# Tuning a nanobody against a Vibrio DUF4178 protein

The starting design is a nanobody modelled against mostly strand residues of a DUF4178 domain-containing protein from Vibrio.

Target sequence: MKIISPIITSNTRKTEFLILKELKLRTYSGWEKAFLVCDTDCKRVECYLASDFNTEFSFKKDSTIVVQEHCLSIKHEDCQKWFHTKSNGMYSFITELWIFIEGGFLSGVLYRSVEDDESYVRDSGDFTASFTKK

Starting nanobody: QVQLQESGGGLVQPGGSLRLSCAASGTNVSDSWMGWYRQAPGKERELVASILTETNIYYAESVEGRFTISRDNVKNTLYLQMNSLKPEDTAMYYCRDQWSDSWGQGTQVTVSS

Predicted complex (target, then binder):
Amino acid sequence: MKIISPIITSNTRKTEFLILKELKLRTYSGWEKAFLVCDTDCKRVECYLASDFNTEFSFKKDSTIVVQEHCLSIKHEDCQKWFHTKSNGMYSFITELWIFIEGGFLSGVLYRSVEDDESYVRDSGDFTASFTKK
Amino acid sequence: QVQLQESGGGLVQPGGSLRLSCAASGTNVSDSWMGWYRQAPGKERELVASILTETNIYYAESVEGRFTISRDNVKNTLYLQMNSLKPEDTAMYYCRDQWSDSWGQGTQVTVSS
């Protein structure tokens, strides 16, 4: 079945995005609620704390799109695996992305637990310090 | 597991009103991204309205000003109030939890003179 999604517009950039998922973003405060968005071609992926999302985006009036395949469509079997160094939990590397924080963008990683299929984001430096490529 | 059950559809005359309900379990409608979709015979399913927060609400232009999406945290129920109904509003209406991609079975709305 085709998935139809409303379009959102970046308030500052005026470009169009889709909301993909609610997930958890790693910050100094621990894990915080965040939204994963991508441009309408699903090539640029960004992650926003829920509070920042509310100020950075608005729904575009009377505008929807048929959602194409995107980073979240990829299956665990098609992903490079990484182990969390302390716990030895297995995770699939999904994609690099941009994290919006403190008014700017940081490089980050979207990854997913093989065990429970939950999705997470953290900055790229923290990811490479906390995980070991298998 | 998220389960959604629509009700409130029926036959109504043009200009009439109906209120659709979507009872949810396995999720909290106030903490989720909820939406109403509809599909008329021979047409593609379309988004009618969605609510992410009380200030982030989407309506299709064809229903704006006539339909209102809302939710009741106590009953864990999503609503669609449909006023000034037109024959072109005739469709099967579906409730969706956008985050889990869960759908109800649908409720039929028929607007006919």

All structures and binding outcomes here are computer predictions, not measurements. Numbering is sequential along each chain, not by antibody convention, and residues are the nanobody's unless marked as the target's.

Trp33 in CDR1 and Leu52, Asn56 and Tyr58 in CDR2 cover a largely hydrophobic patch around target Pro6 and Phe59. Trp99 in CDR3 lies over target Ile19 and Phe35, while framework Glu44 and Glu64 form salt bridges with target Lys2 and Lys61.

Each variant is compared with the parent sequence, the leading design at that point, which changes only when a variant ranks better.

## 1. Positions 98 and 101

Gln98 and Asp101 in CDR3 graze target Pro6 and Ile3, respectively. What happens with phenylalanine in place of Gln98 and leucine in place of Asp101?

Result: The variant ranks worse and has no reliable placement. Added hydrophobic bulk apparently offers no easy gain here.

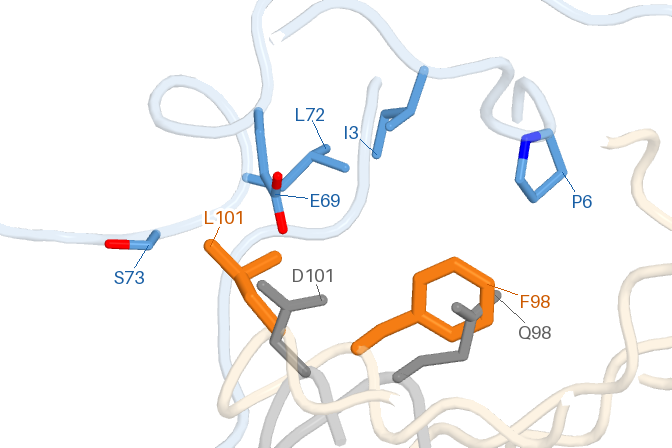
Phe98 and Leu101 near target Ile3 and Pro6, with old side chains gray, new ones orange and target residues blue. In every panel, a dashed line is a polar contact in that particular model; only those that persist from model to model count as bonds in the text.

## 2. Positions 31 and 101

Asp31 brushes target Glu22, and Asp101 target Ile3. How does serine in place of Asp31 fare with leucine in place of Asp101?

Result: It underperforms in silico, with an uncertain pose. Leu101, shared with variant 1, is a possible cause.

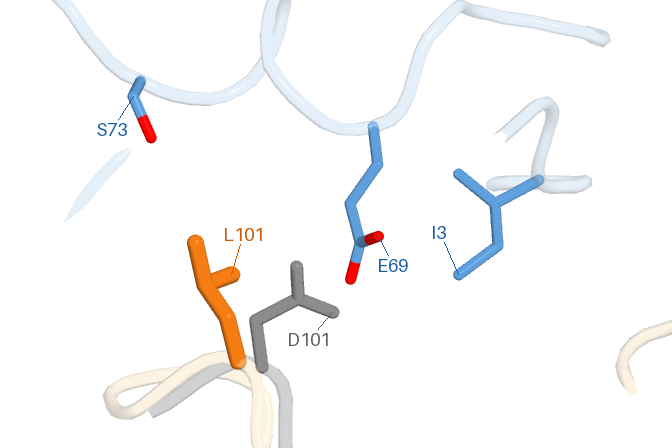
Leucine in place of Asp101, near target Ile3, Glu69 and Ser73.

## 3. Positions 58 and 96

Tyr58 rests against target Pro6, Asp62 and Thr64; Arg96 skims target Ile3 and Ile4. What about arginine in place of Tyr58 and tyrosine in place of Arg96?

Result: The pair is predicted to be strongly deleterious. No dependable complex emerges to show which substitution matters.

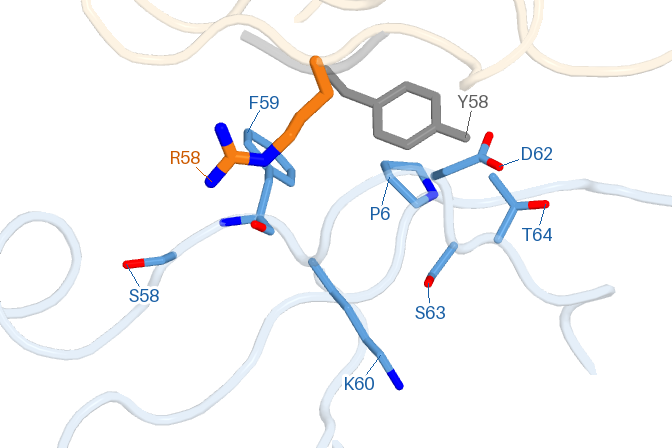
Arginine in place of Tyr58, overlaid on the parent pose near target Pro6, Asp62 and Thr64.

## 4. Positions 50 and 57

Ser50 and Ile57 lightly touch target Pro6 and Phe59, respectively. What follows from glycine in place of Ser50 and asparagine in place of Ile57?

Result: This ranks worse, without a settled pose. These residues may help hold CDR2 in shape.

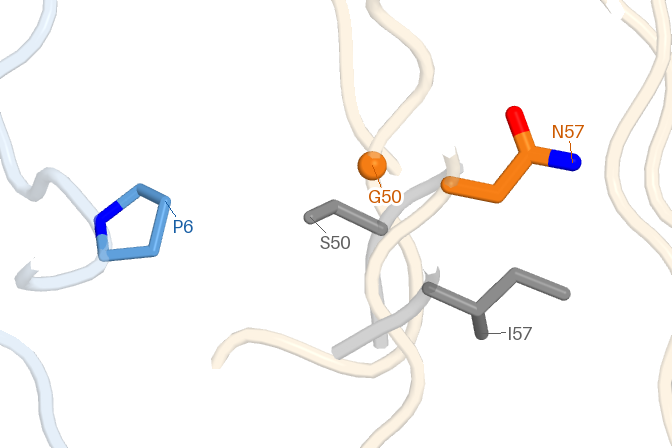
Gly50 and Asn57, shown with target Pro6.

## 5. Positions 33 and 99

Trp33 contacts target Pro6, Ile19 and Phe59; Trp99 contacts target Ile19, Lys21, Glu22 and Phe35. What do leucine in place of Trp33 and phenylalanine in place of Trp99 do?

Result: They are predicted to be neutral. Leu33 loses target Phe59, and Phe99 trades target Phe35 for Leu20. Asp31 and Asp101 approach the like-charged target Glu22 and Glu69. Smaller hydrophobic groups seem to preserve enough packing.

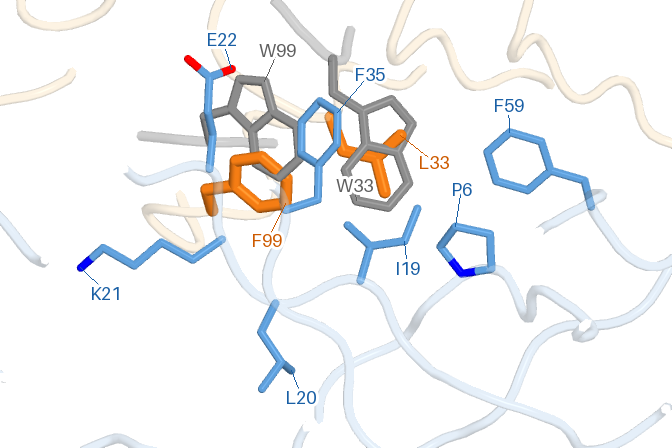
Leu33 and Phe99 beside target Pro6, Ile19 and Phe35.

## 6. Positions 52 and 56

Leu52 nestles among target Phe35, Phe53 and Phe59, the last also touched by Asn56. How does asparagine in place of Leu52 perform with leucine in place of Asn56?

Result: The variant ranks far worse and cannot be placed reliably. A polar amide plausibly suits that aromatic cluster poorly.

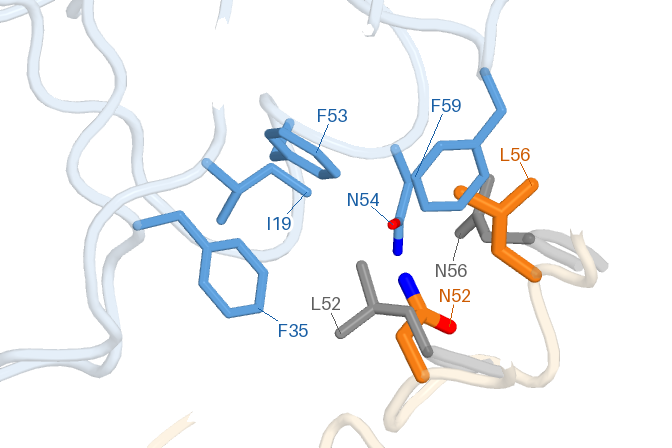
Asn52 and Leu56, overlaid on the parent pose near target Phe35, Phe53 and Phe59.

## 7. Positions 33 and 99

Both tryptophans lean on target Ile19. What happens with tyrosine in place of Trp33 and histidine in place of Trp99?

Result: The variant underperforms badly in silico, leaving its pose unresolved. Histidine may be too small and polar for position 99, though it is not tested alone.

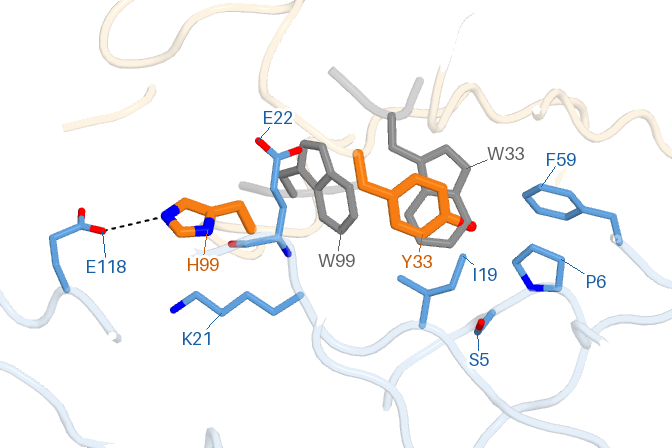
Tyr33 and His99 near target Pro6, Ile19 and Glu22.

## 8. Positions 56 and 58

Asn56 meets target Phe59, and Tyr58 target Pro6, Asp62 and Thr64. What about alanine in place of Asn56 and arginine in place of Tyr58?

Result: It ranks far worse, with no trustworthy pose. Arg58 recurs from variant 3 and may be unwelcome near target Lys60 and Lys61.

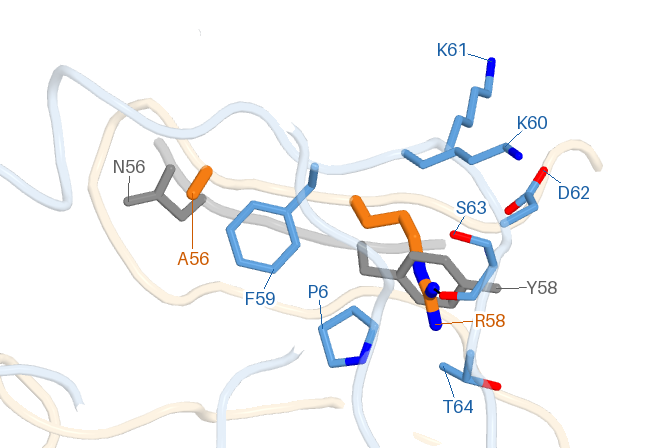
Ala56 and Arg58 near target Phe59, Lys61 and Asp62.

## 9. Positions 56 and 57

Asn56 lies against target Phe59, which Ile57 only grazes. How do lysine in place of Asn56 and phenylalanine in place of Ile57 fare?

Result: They are predicted to be highly deleterious, and the pose is uncertain. Burying a charge at position 56 could be costly.

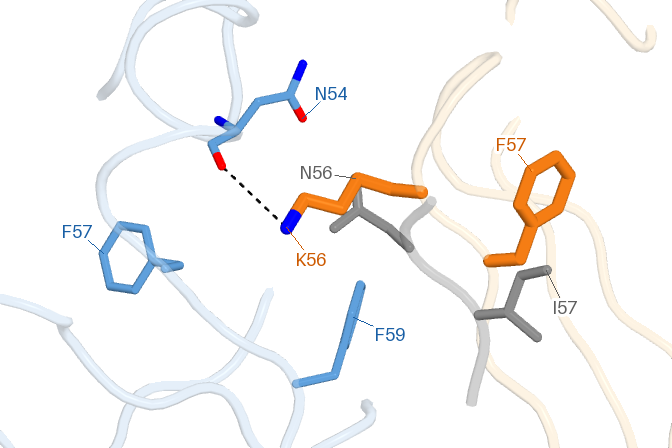
Lys56 and Phe57 near target Asn54, Phe57 and Phe59.

## 10. Positions 52 and 57

Leu52 sits among three target phenylalanines, with Ile57 at the edge of target Phe59. What do histidine in place of Leu52 and leucine in place of Ile57 bring?

Result: The variant ranks far worse, lacking a credible placement. As in variant 6, polarity at position 52 is a plausible liability.

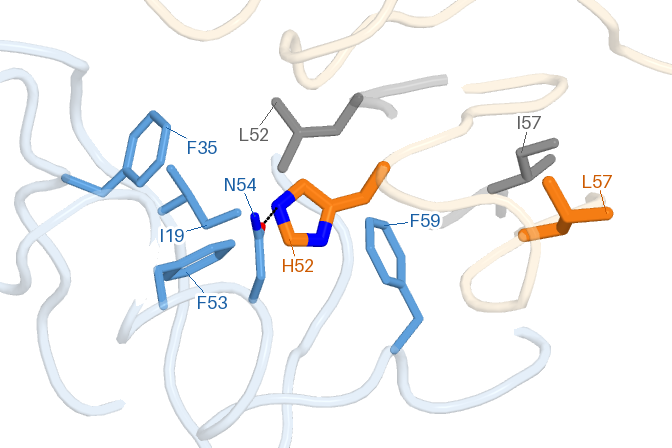
His52 and Leu57 near target Phe35, Phe53 and Phe59.

## 11. Positions 58 and 96

Tyr58 covers target Pro6, Asp62 and Thr64, while Arg96 brushes target Ile3 and Ile4. What follows from phenylalanine in place of Tyr58 and aspartate in place of Arg96?

Result: This heavily underperforms in silico, with no clear pose. The charge reversal is the more drastic change and the likelier cause.

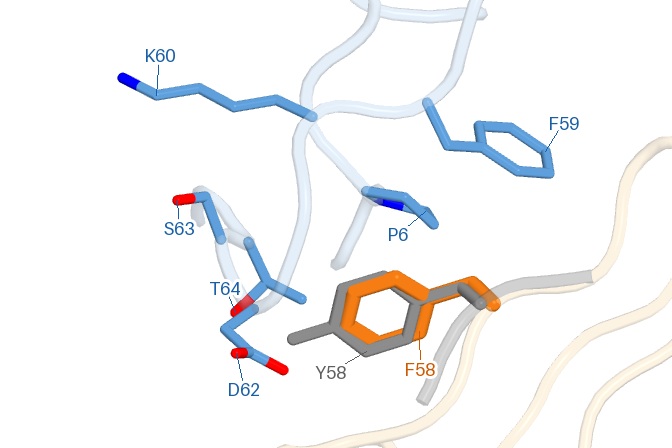
Phenylalanine in place of Tyr58, near target Pro6, Asp62 and Thr64.

## 12. Positions 33 and 56

Trp33 and Asn56 both contact target Phe59. What happens with lysine in place of Trp33 and leucine in place of Asn56?

Result: It ranks far worse and finds no reliable pose. Lysine probably mismatches the nonpolar target Pro6 and Ile19, although Leu56 also appears in variant 6.

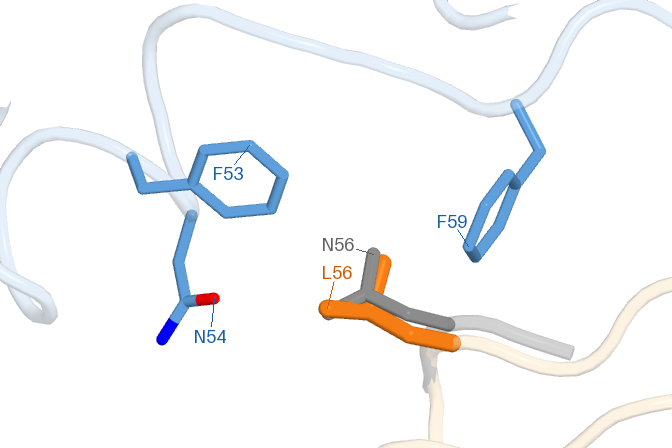
Leucine in place of Asn56, overlaid on the parent pose near target Phe53, Asn54 and Phe59.

## 13. Positions 33 and 56

Trp33 spans target Pro6, Ile19 and Phe59, while Asn56 reaches just Phe59. What about tyrosine in place of Trp33 and phenylalanine in place of Asn56?

Result: The variant ranks better and becomes the parent sequence. Tyr33 keeps the same partners, while Phe56 reaches target Ile8, Phe53, Asn54, Phe57, Ser58 and Phe59. Filling this aromatic-lined site likely explains the gain.

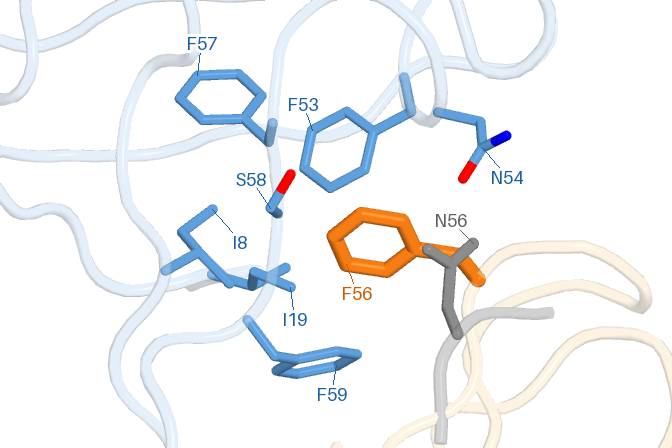
Phenylalanine in place of Asn56, among target Ile8, Phe53, Phe57 and Phe59.

## 14. Positions 33 and 50

Tyr33 contacts target Pro6, Ile19 and Phe59; Ser50 skims Pro6 and Phe59. How do leucine in place of Tyr33 and threonine in place of Ser50 perform?

Result: They outperform in silico and are carried forward. Leu33 gives up target Phe59, Thr50 settles against it, and Tyr58 gains contact with target Lys61. Threonine's extra methyl may fill space that the smaller leucine leaves.

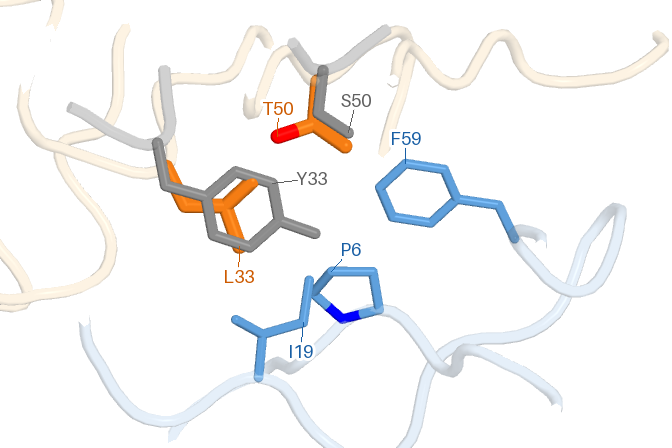
Leu33 and Thr50 beside target Pro6, Ile19 and Phe59.

## 15. Positions 30 and 58

Ser30 grazes target Glu22 and Lys33. Tyr58 now touches target Phe59 and Lys61 and hydrogen-bonds to the target Asp62 backbone. What do alanine in place of Ser30 and glycine in place of Tyr58 do?

Result: The pair is predicted to be beneficial and joins the parent sequence. Ala30 merely brushes target Glu22, and Gly58 target Phe59. These reduced contacts do not explain the gain; less crowding is one possibility.

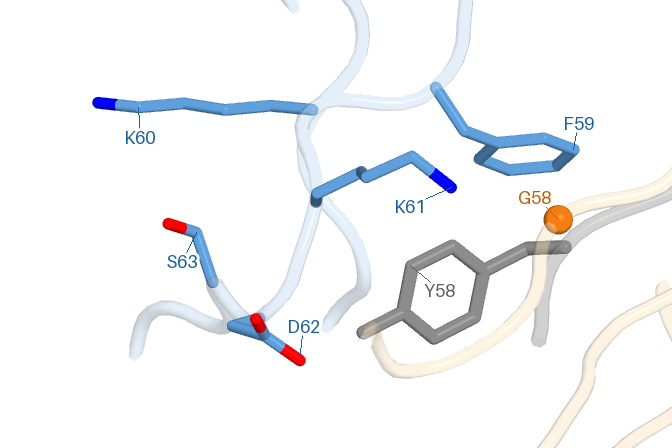
Glycine in place of Tyr58, near target Phe59, Lys61 and Asp62.

## 16. Positions 33 and 58

Leu33 rests on target Pro6 and Ile19, and Gly58 skims target Phe59. What happens with tyrosine in place of both Leu33 and Gly58?

Result: The variant ranks far worse. Tyr33 keeps only target Ile19, while Tyr58 meets target Pro6 and Phe59. Thr50 loses target Phe59, and Arg96 and Gln98 lose hydrogen bonds that the parent makes to the target Ile4 backbone. Tyr37 bonds there instead, and Glu61 and Trp103 gain contacts. Both tyrosines are present in variant 13, so they may crowd the interface only in this context, perhaps because of Thr50.

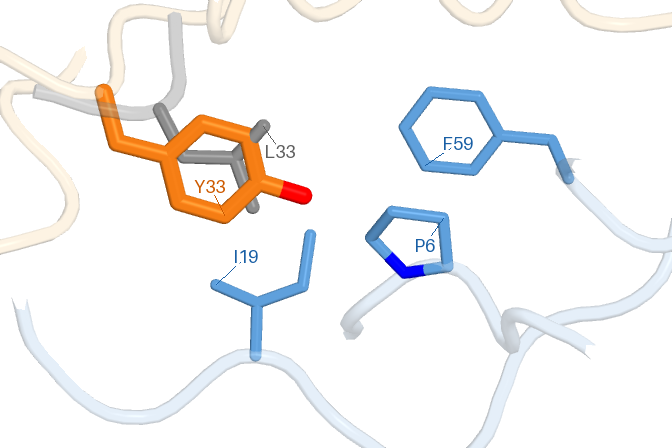
Tyrosine in place of Leu33, near target Pro6, Ile19 and Phe59.

## 17. Positions 56 and 57

Phe56 fills the site lined by target Ile8, Phe53, Phe57 and Phe59, while Ile57 grazes Phe59. What about tyrosine in place of Phe56 and methionine in place of Ile57?

Result: It underperforms markedly in silico. Tyr56 hydrogen-bonds to the target Phe57 backbone but loses target Ile8 and Ser58; Met57 stays peripheral. The hydroxyl may keep the ring from seating fully, though methionine could also contribute.

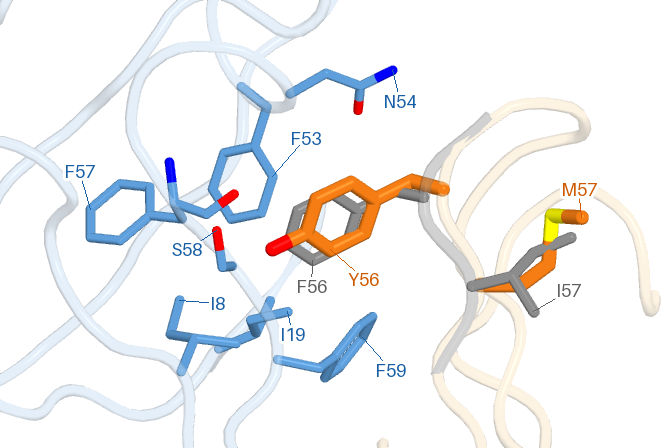
Tyr56 and Met57 near target Ile8, Phe57 and Phe59.

## 18. Positions 55 and 101

Thr55 hydrogen-bonds with target Asn54, and Asp101 now lies against target Ile3. How do aspartate in place of Thr55 and asparagine in place of Asp101 fare?

Result: The variant ranks about level, so the parent stays. Asp55 loses the hydrogen bonds, while Asn101 keeps its contact. Those bonds may be dispensable, or the two changes may offset each other.

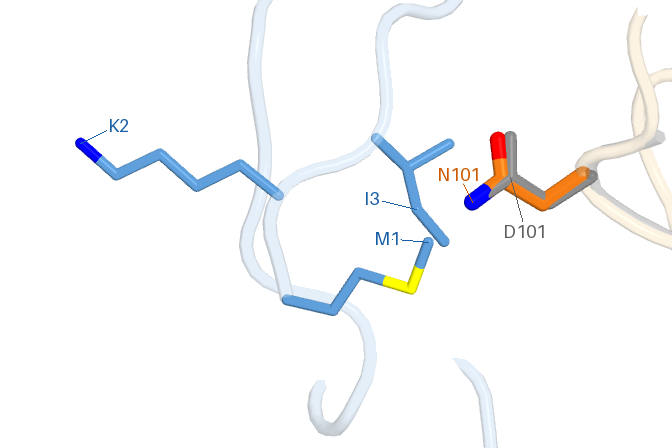
Asparagine in place of Asp101, near target Met1, Lys2 and Ile3.

## What this target wants

Variant 15 is the overall best, ranking far better than the start with a confidently predicted interface. It carries Ala30, Leu33, Thr50, Phe56 and Gly58.

Final nanobody: QVQLQESGGGLVQPGGSLRLSCAASGTNVADSLMGWYRQAPGKERELVATILTETFIGYAESVEGRFTISRDNVKNTLYLQMNSLKPEDTAMYYCRDQWSDSWGQGTQVTVSS

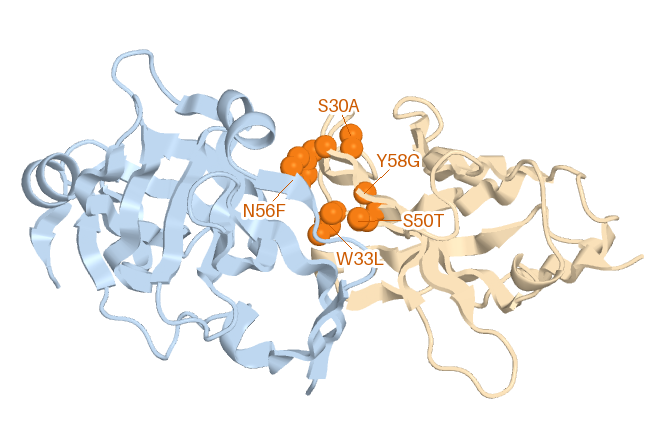
The final complex, with the target pale blue, the nanobody pale orange and side chains that differ from the start as orange spheres.

The predictions favor close hydrophobic packing: phenylalanine at 56 among the target's aromatic rings, leucine at 52 against target Ile19, Phe35 and Phe53, and a large hydrophobic ring at 99 over target Ile19 to Glu22. Around target Pro6 and Phe59, they favor the compact combination of Leu33, Thr50 and Gly58. Arg96 and Gln98 add modelled hydrogen bonds to the target Ile4 backbone, and Glu64 pairs with target Lys61.

They disfavor variants with polar residues at 52, histidine at 99, lysine at 33 or 56, tyrosine at 56, arginine at 58, leucine at 101, or tyrosines at both 33 and 58 alongside Thr50. Every variant replacing Ile57 or Arg96 also ranks worse. Because substitutions come in pairs, these single-position preferences remain inferences.